# Editing a minibinder against a DUF6950 protein

A glutamate on one of the target's helices sits in the middle of this binding site, between a lysine at one end and an arginine at the other. The target is a DUF6950 domain-containing protein from Alphaproteobacteria, possibly just one domain of it, and the binder is an 88-residue helical miniprotein.

Target sequence: MRACIEKHRTQPFAWGRSDCAMFADCVKAMTGTDPLKGLRGYKTKGGALKKLKRAGYASVAALVEDKFEEIPVAMAGRGDLAYPADVADPLMSPAVIDGANAFSKGPDGFIVVPRSAMARAFRV

Starting binder: MSFEERLASIDSSESLEERARRLYRLLIEAARSGAPVEVLRRILRRLNRAVGALIKRYGDDNVEEYGEYYAEASRIYARYLAAEAANQ

Predicted starting complex, target first:
Amino acid sequence: MRACIEKHRTQPFAWGRSDCAMFADCVKAMTGTDPLKGLRGYKTKGGALKKLKRAGYASVAALVEDKFEEIPVAMAGRGDLAYPADVADPLMSPAVIDGANAFSKGPDGFIVVPRSAMARAFRV
Amino acid sequence: MSFEERLASIDSSESLEERARRLYRLLIEAARSGAPVEVLRRILRRLNRAVGALIKRYGDDNVEEYGEYYAEASRIYARYLAAEAANQ
């Protein structure tokens, strides 16, 4: 999990290579199961959205809610996934919790926020 | 009628569209009524499933309204959780 986060921390944002799917790489590293299996292979934002919608998900959050059990945010631990209260972008991915911080990647780059800013959490 | 009974009755909805609309309205009512978080979570999960089925069946372009129901319901639920945590 830490090695996955460090890999994405140093790479520039690129759809299909180092993008919002960082959480899925971390989950695969921890569990052996890729939550985005069958949804990869896109090269653009539009391609990513199209694959998500064809799978029947309105958003990444909807996919995460479908694939993972929601838990109280206070119970979340290292490697669990989290979202803040306001998720307007359908391609916004969850952050990966590690200690006092939550790590995500978006078009503006690698993002670190306090875990205390998280409103929802999902057990990996 | 309790929220649990209303949830059960929604399973008999004639269409996925009607089910999604009823689940969205029910989540709003549950939040306004101060229902247990677990009730809101169950409503939201069922709404996700109904909206997902609509997207798969008709394509996203034909059912965008229902994706918006899930998005708004999700925001209401997240604010509800934040408010509950603040009262700890």

Every structure and outcome here is a computer prediction of binding, with nothing measured.

The binder's helix 3 runs along target residues K53 to E70. Its helix 4 covers the same stretch and reaches target A85 and R120. Each mutant is compared with the parent sequence, meaning the best design up to that point.

## L44H + G52A + L81I

What do L44H + G52A in helix 3 and L81I in helix 4 do together? The mutant ranks far worse, with no reliable binding pose. In the parent sequence, L44 rests against target E65, while G52 grazes target G56 and L81 brushes target E70, A119 and R120. A polar ring may fit poorly at 44, or a methyl group at 52, but the edits cannot be separated.

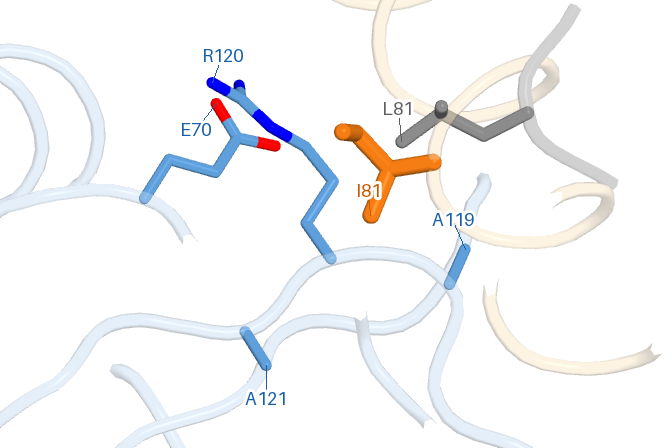
Close-up of L81I with target E70, A119, R120 and A121, showing the old side chain in gray, the new one in orange and the target's residues in blue. Here and below, any dashes link polar atoms that lie close in one sampled model; the text goes by what most predictions agree on, which may be fewer bonds.

## D60S + Y77W + A78S

How does helix 4 take D60S + Y77W + A78S? This mutant ranks much worse and cannot be placed with confidence. Binder D60 forms a salt bridge with target K53, Y77 hydrogen-bonds to target E70 and lies against R120, and A78 nestles against target A85 and R120. The lost charge, the larger ring or the added polarity could each be responsible.

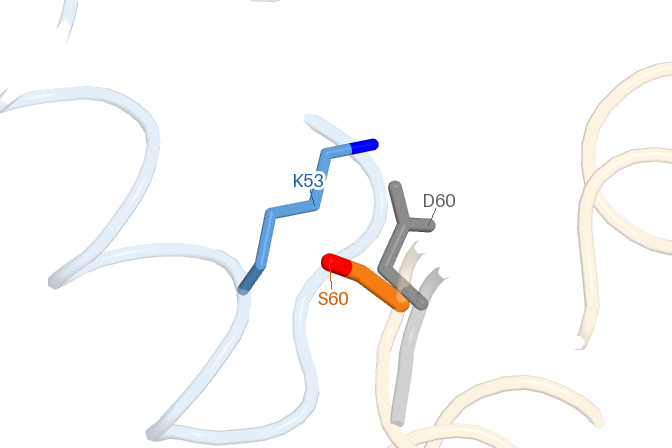
Close-up of D60S with target K53.

## L44D + G52L

What follows from L44D + G52L in helix 3? The design ranks far worse, and its pose is uncertain. Aspartate at 44 would put a negative charge beside target E65, where leucine offers a nonpolar surface. Leucine at 52 might also crowd the target's G56 loop.

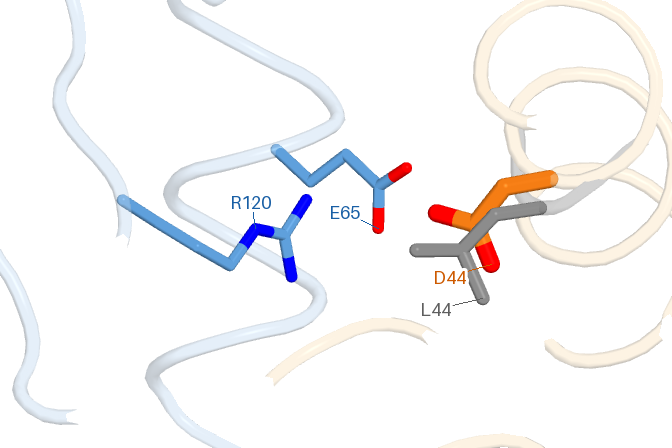
Close-up of L44D with target E65 and R120.

## N48R + S74E

How does N48R + S74E fare, with an edit on each interface helix? It ranks much worse, leaving no dependable complex. Binder N48 sits against target A62 and hydrogen-bonds to its backbone, while S74 hydrogen-bonds to target R120. Both new charges look complementary to nearby target side chains, but arginine may be too long to replace asparagine's close backbone contact. This pair alone cannot tell us.

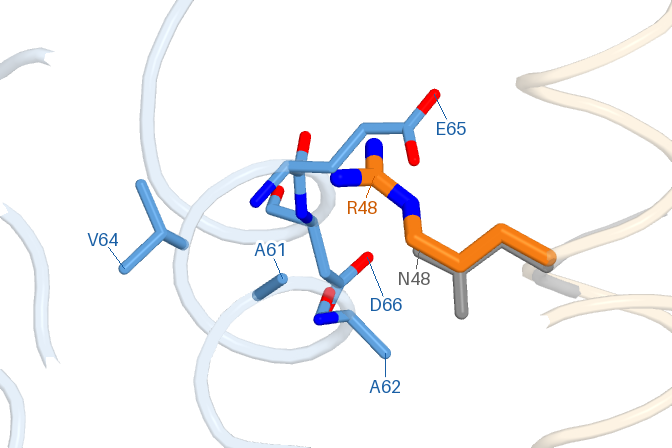
Close-up of N48R with target A61, A62, E65 and D66.

## G67Q

What does G67Q do in helix 4? The mutant ranks better and becomes the parent sequence. Glycine only skims target A58, whereas glutamine lightly touches both A58 and K53. Meanwhile binder D60 stops packing against target K53, and Y70 against target E65. These contacts hardly explain the gain, though replacing a flexible glycine may steady the helix.

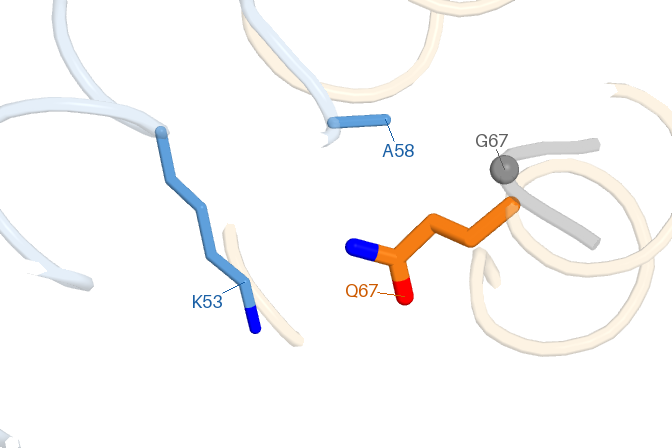
Close-up of G67Q with target K53 and A58.

## L81V + A82L

Further along helix 4, what comes of L81V + A82L? This pair ranks better, and both edits are carried forward. The shorter V81 keeps only a faint contact with target A119. L82 settles against that same alanine, where A82 makes no lasting contact. Moving nonpolar bulk one position along plausibly covers this target strand better, although neither edit is tested alone.

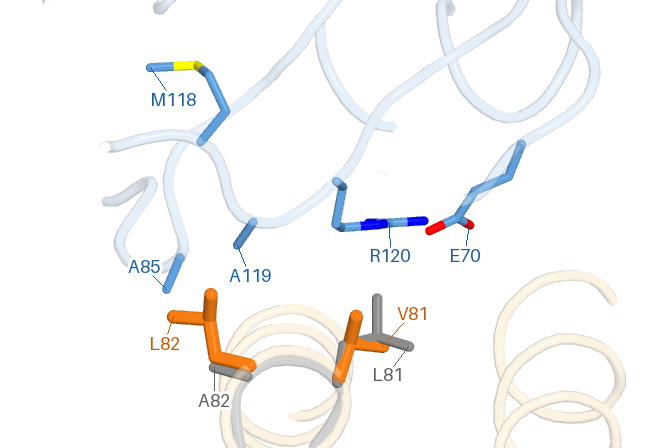
Close-up of L81V + A82L with target E70, A85, M118, A119 and R120.

## N48M + A78Y

What happens with the larger side chains of N48M + A78Y? The result ranks far worse, without a trustworthy pose. By now binder N48 hydrogen-bonds to target E65 as well as to the A62 backbone, and methionine cannot reproduce those bonds. Tyrosine may also overfill the space beside target A85 and R120.

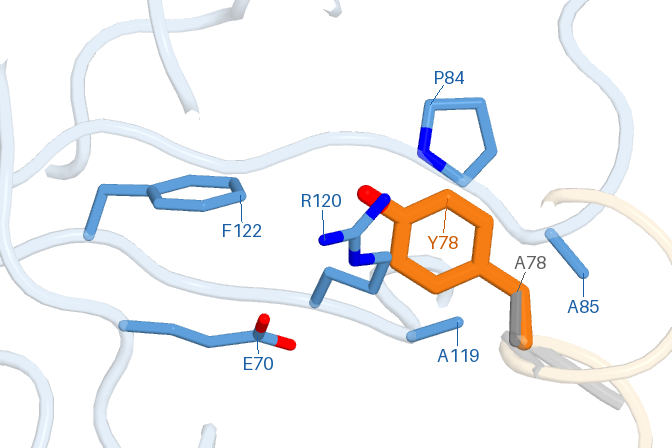
Close-up of A78Y with target E70, P84, A85, A119 and R120.

## N48G + Q67L

Where does N48G + Q67L leave the design? It ranks much worse, and no convincing complex emerges. Glycine removes the amide that bonds to target A62 and E65, and may loosen helix 3. In the parent sequence Q67 now lies against target A58. Leucine could in principle do likewise, so position 48 is the likelier cause, though that is unproven.

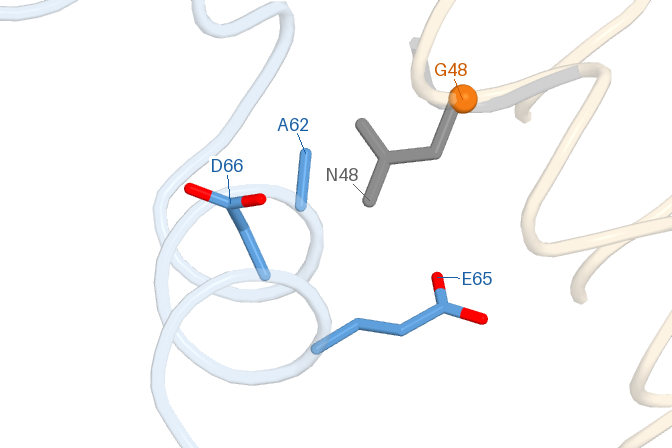
Close-up of N48G with target A62, E65 and D66.

## E14L + D61E + S74E

What about E14L in a loop, joined by D61E + S74E in helix 4? The mutant ranks better, so all three edits enter the parent sequence. Positions 14 and 61 have no steady target contact before or after. S74, by now only brushing target R120, gives way to a glutamate that forms a salt bridge with it. Binder D60 also regains its packing against target K53, and Q67 gains a hydrogen bond to that lysine.

The salt bridge is the most visible explanation, though it is not isolated. It also suggests that N48R was the problem in N48R + S74E, bearing in mind that the parent sequence has since changed.

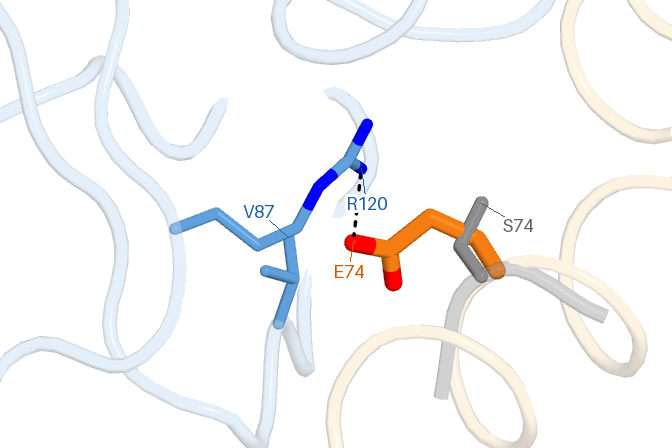
Close-up of S74E with target V87 and R120.

## R41H

What is the effect of R41H alone in helix 3? It ranks far worse, with the binder's placement in doubt. R41 forms a salt bridge with target E70 in the starting design and still lies against it in the parent sequence. Histidine is shorter and mostly uncharged, so it probably lacks the reach and charge that suit this glutamate.

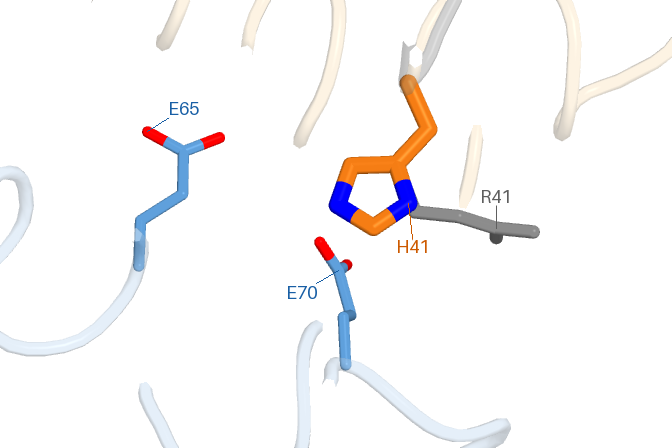
Close-up of R41H with target E65 and E70.

## N48K

And how does N48K do by itself? This mutant ranks much worse and yields no reliable pose. Lysine might seem a natural partner for target E65, but it replaces a compact amide that bonds to both E65 and the A62 backbone. Together with the arginine, methionine and glycine mutants, this suggests that position 48 depends on asparagine's size and bonding geometry.

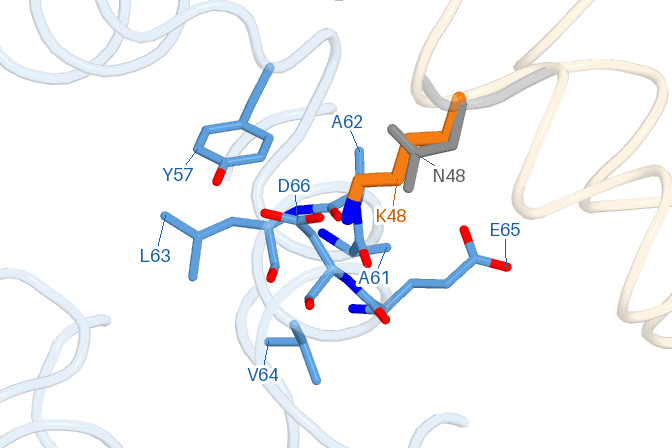
Close-up of N48K with target A61, A62, E65 and D66.

## Q67D + R79M

How does helix 4 respond to Q67D + R79M? The design ranks far worse, and its binding mode is unresolved. Binder Q67 hydrogen-bonds to target K53. Aspartate offers an attractive charge, but it is shorter and less favorable in a helix. R79 only grazes target A85 and D86, yet methionine would remove any attraction to that aspartate.

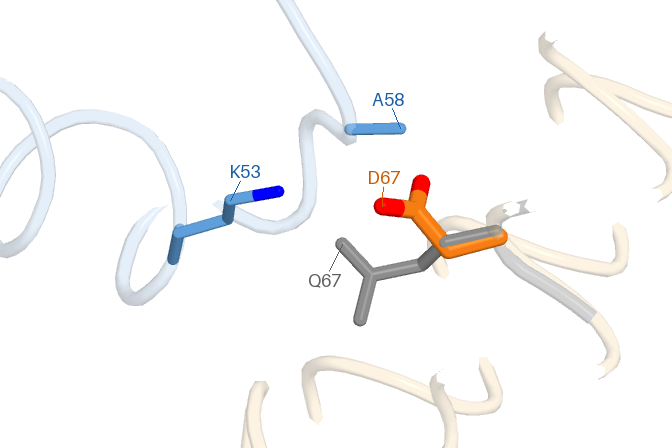
Close-up of Q67D with target K53 and A58.

## R75Y + A78T

What does R75Y + A78T bring to the same helix? It ranks much worse, with no credible pose. Replacing R75 takes away a positive charge in slight contact with target D86. Threonine adds a branched side chain where A78 meets target A85 and R120. Serine, tyrosine and threonine at 78 all appear in poorer mutants, which hints at a tight space, but each comes with other edits.

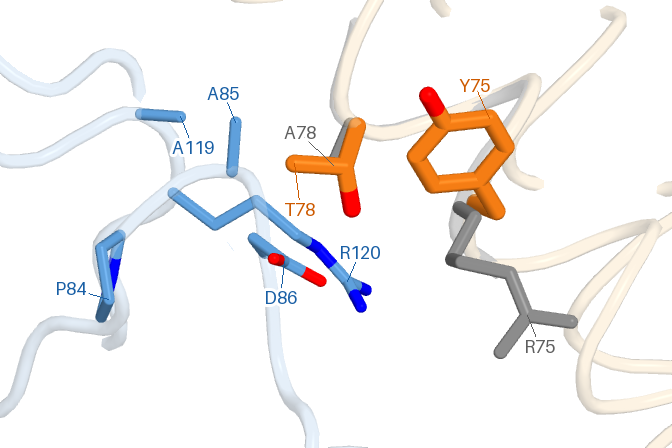
Close-up of R75Y + A78T with target P84, A85, D86, A119 and R120.

## R49M + K56M + Y77S

What is the outcome of R49M + K56M in helix 3 plus Y77S in helix 4? The mutant ranks far worse and has no well-defined pose. Binder R49 skims target D66, and K56 rests on target A55 and G56; methionine keeps much of their length but neither charge. Serine at 77 gives up the ring that covers target E70 and R120 and is probably too short to bond to E70. That looks like the largest loss, though it is not isolated.

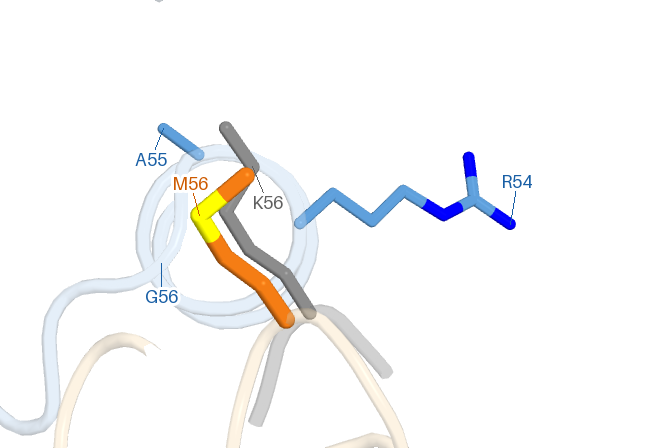
Close-up of K56M with target R54, A55 and G56.

## Y70W

Does swapping aromatics with Y70W in helix 4 matter? It ranks much worse, and the complex can no longer be modelled confidently. Binder Y70 lies against target A62 and hydrogen-bonds to E65. Tryptophan has no hydroxyl and is broader, so it likely misses that bond, crowds the target helix, or both.

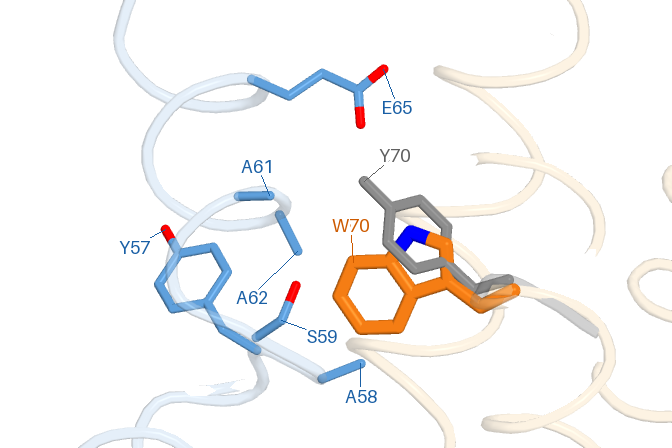
Close-up of Y70W with target A58, S59, A61, A62 and E65.

## D60W

What does D60W do in helix 4? This mutant ranks far worse, although it still has a modelled pose. Tryptophan packs against target K53, as aspartate does, but binder I55 loses its contact with K53 and binder K56 its contact with target A55. The bulky ring may disturb this end of helix 3, and it also removes a negative charge beside the lysine.

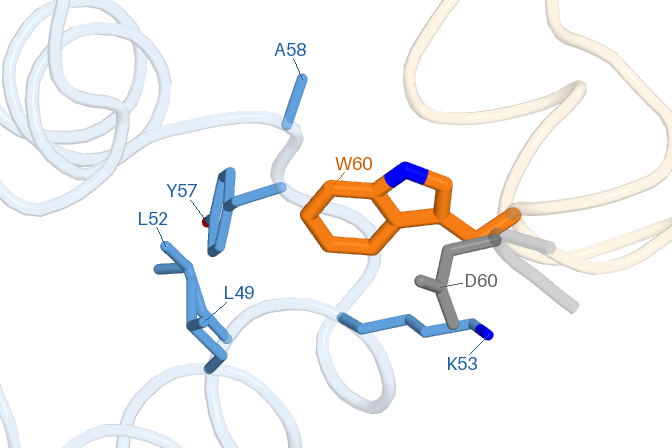
Close-up of D60W with target L49, L52, K53, Y57 and A58.

## What the predictions favor

The best design carries E14L + D61E + G67Q + S74E + L81V + A82L. It ranks far better than the start, and its predicted interface is confident.

Final binder: MSFEERLASIDSSLSLEERARRLYRLLIEAARSGAPVEVLRRILRRLNRAVGALIKRYGDENVEEYQEYYAEAERIYARYVLAEAANQ

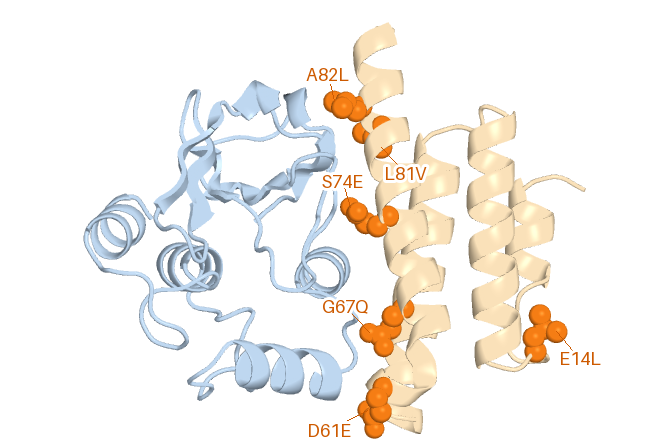
The whole final complex, with the target in pale blue, the binder in pale orange and the side chains that differ from the start as orange spheres.

Around target A62 and E65, the predictions favor precisely sized hydrogen-bonding side chains: asparagine at binder position 48 and tyrosine at 70, with L44 and R45 packed alongside. Target E70 is best met by a long, basic R41 and the ring and hydroxyl of Y77.

Near target R120, the favored arrangement is an acidic E74, a small A78 and a nonpolar L82 against target A119, although the evidence comes from combined edits. At the other end, target K53 suits a polar Q67 and a small, acidic D60, while binder I55 and K56 cover the neighboring loop.

The clearest things to avoid are histidine at 41, lysine at 48 and tryptophan at 60 or 70, each of which lowers predicted binding on its own. Other replacements at 48, and changes at 44, 52, 77 or 78, call for caution. A complementary charge or a larger side chain seems useful here only when it leaves the existing close contacts room to form.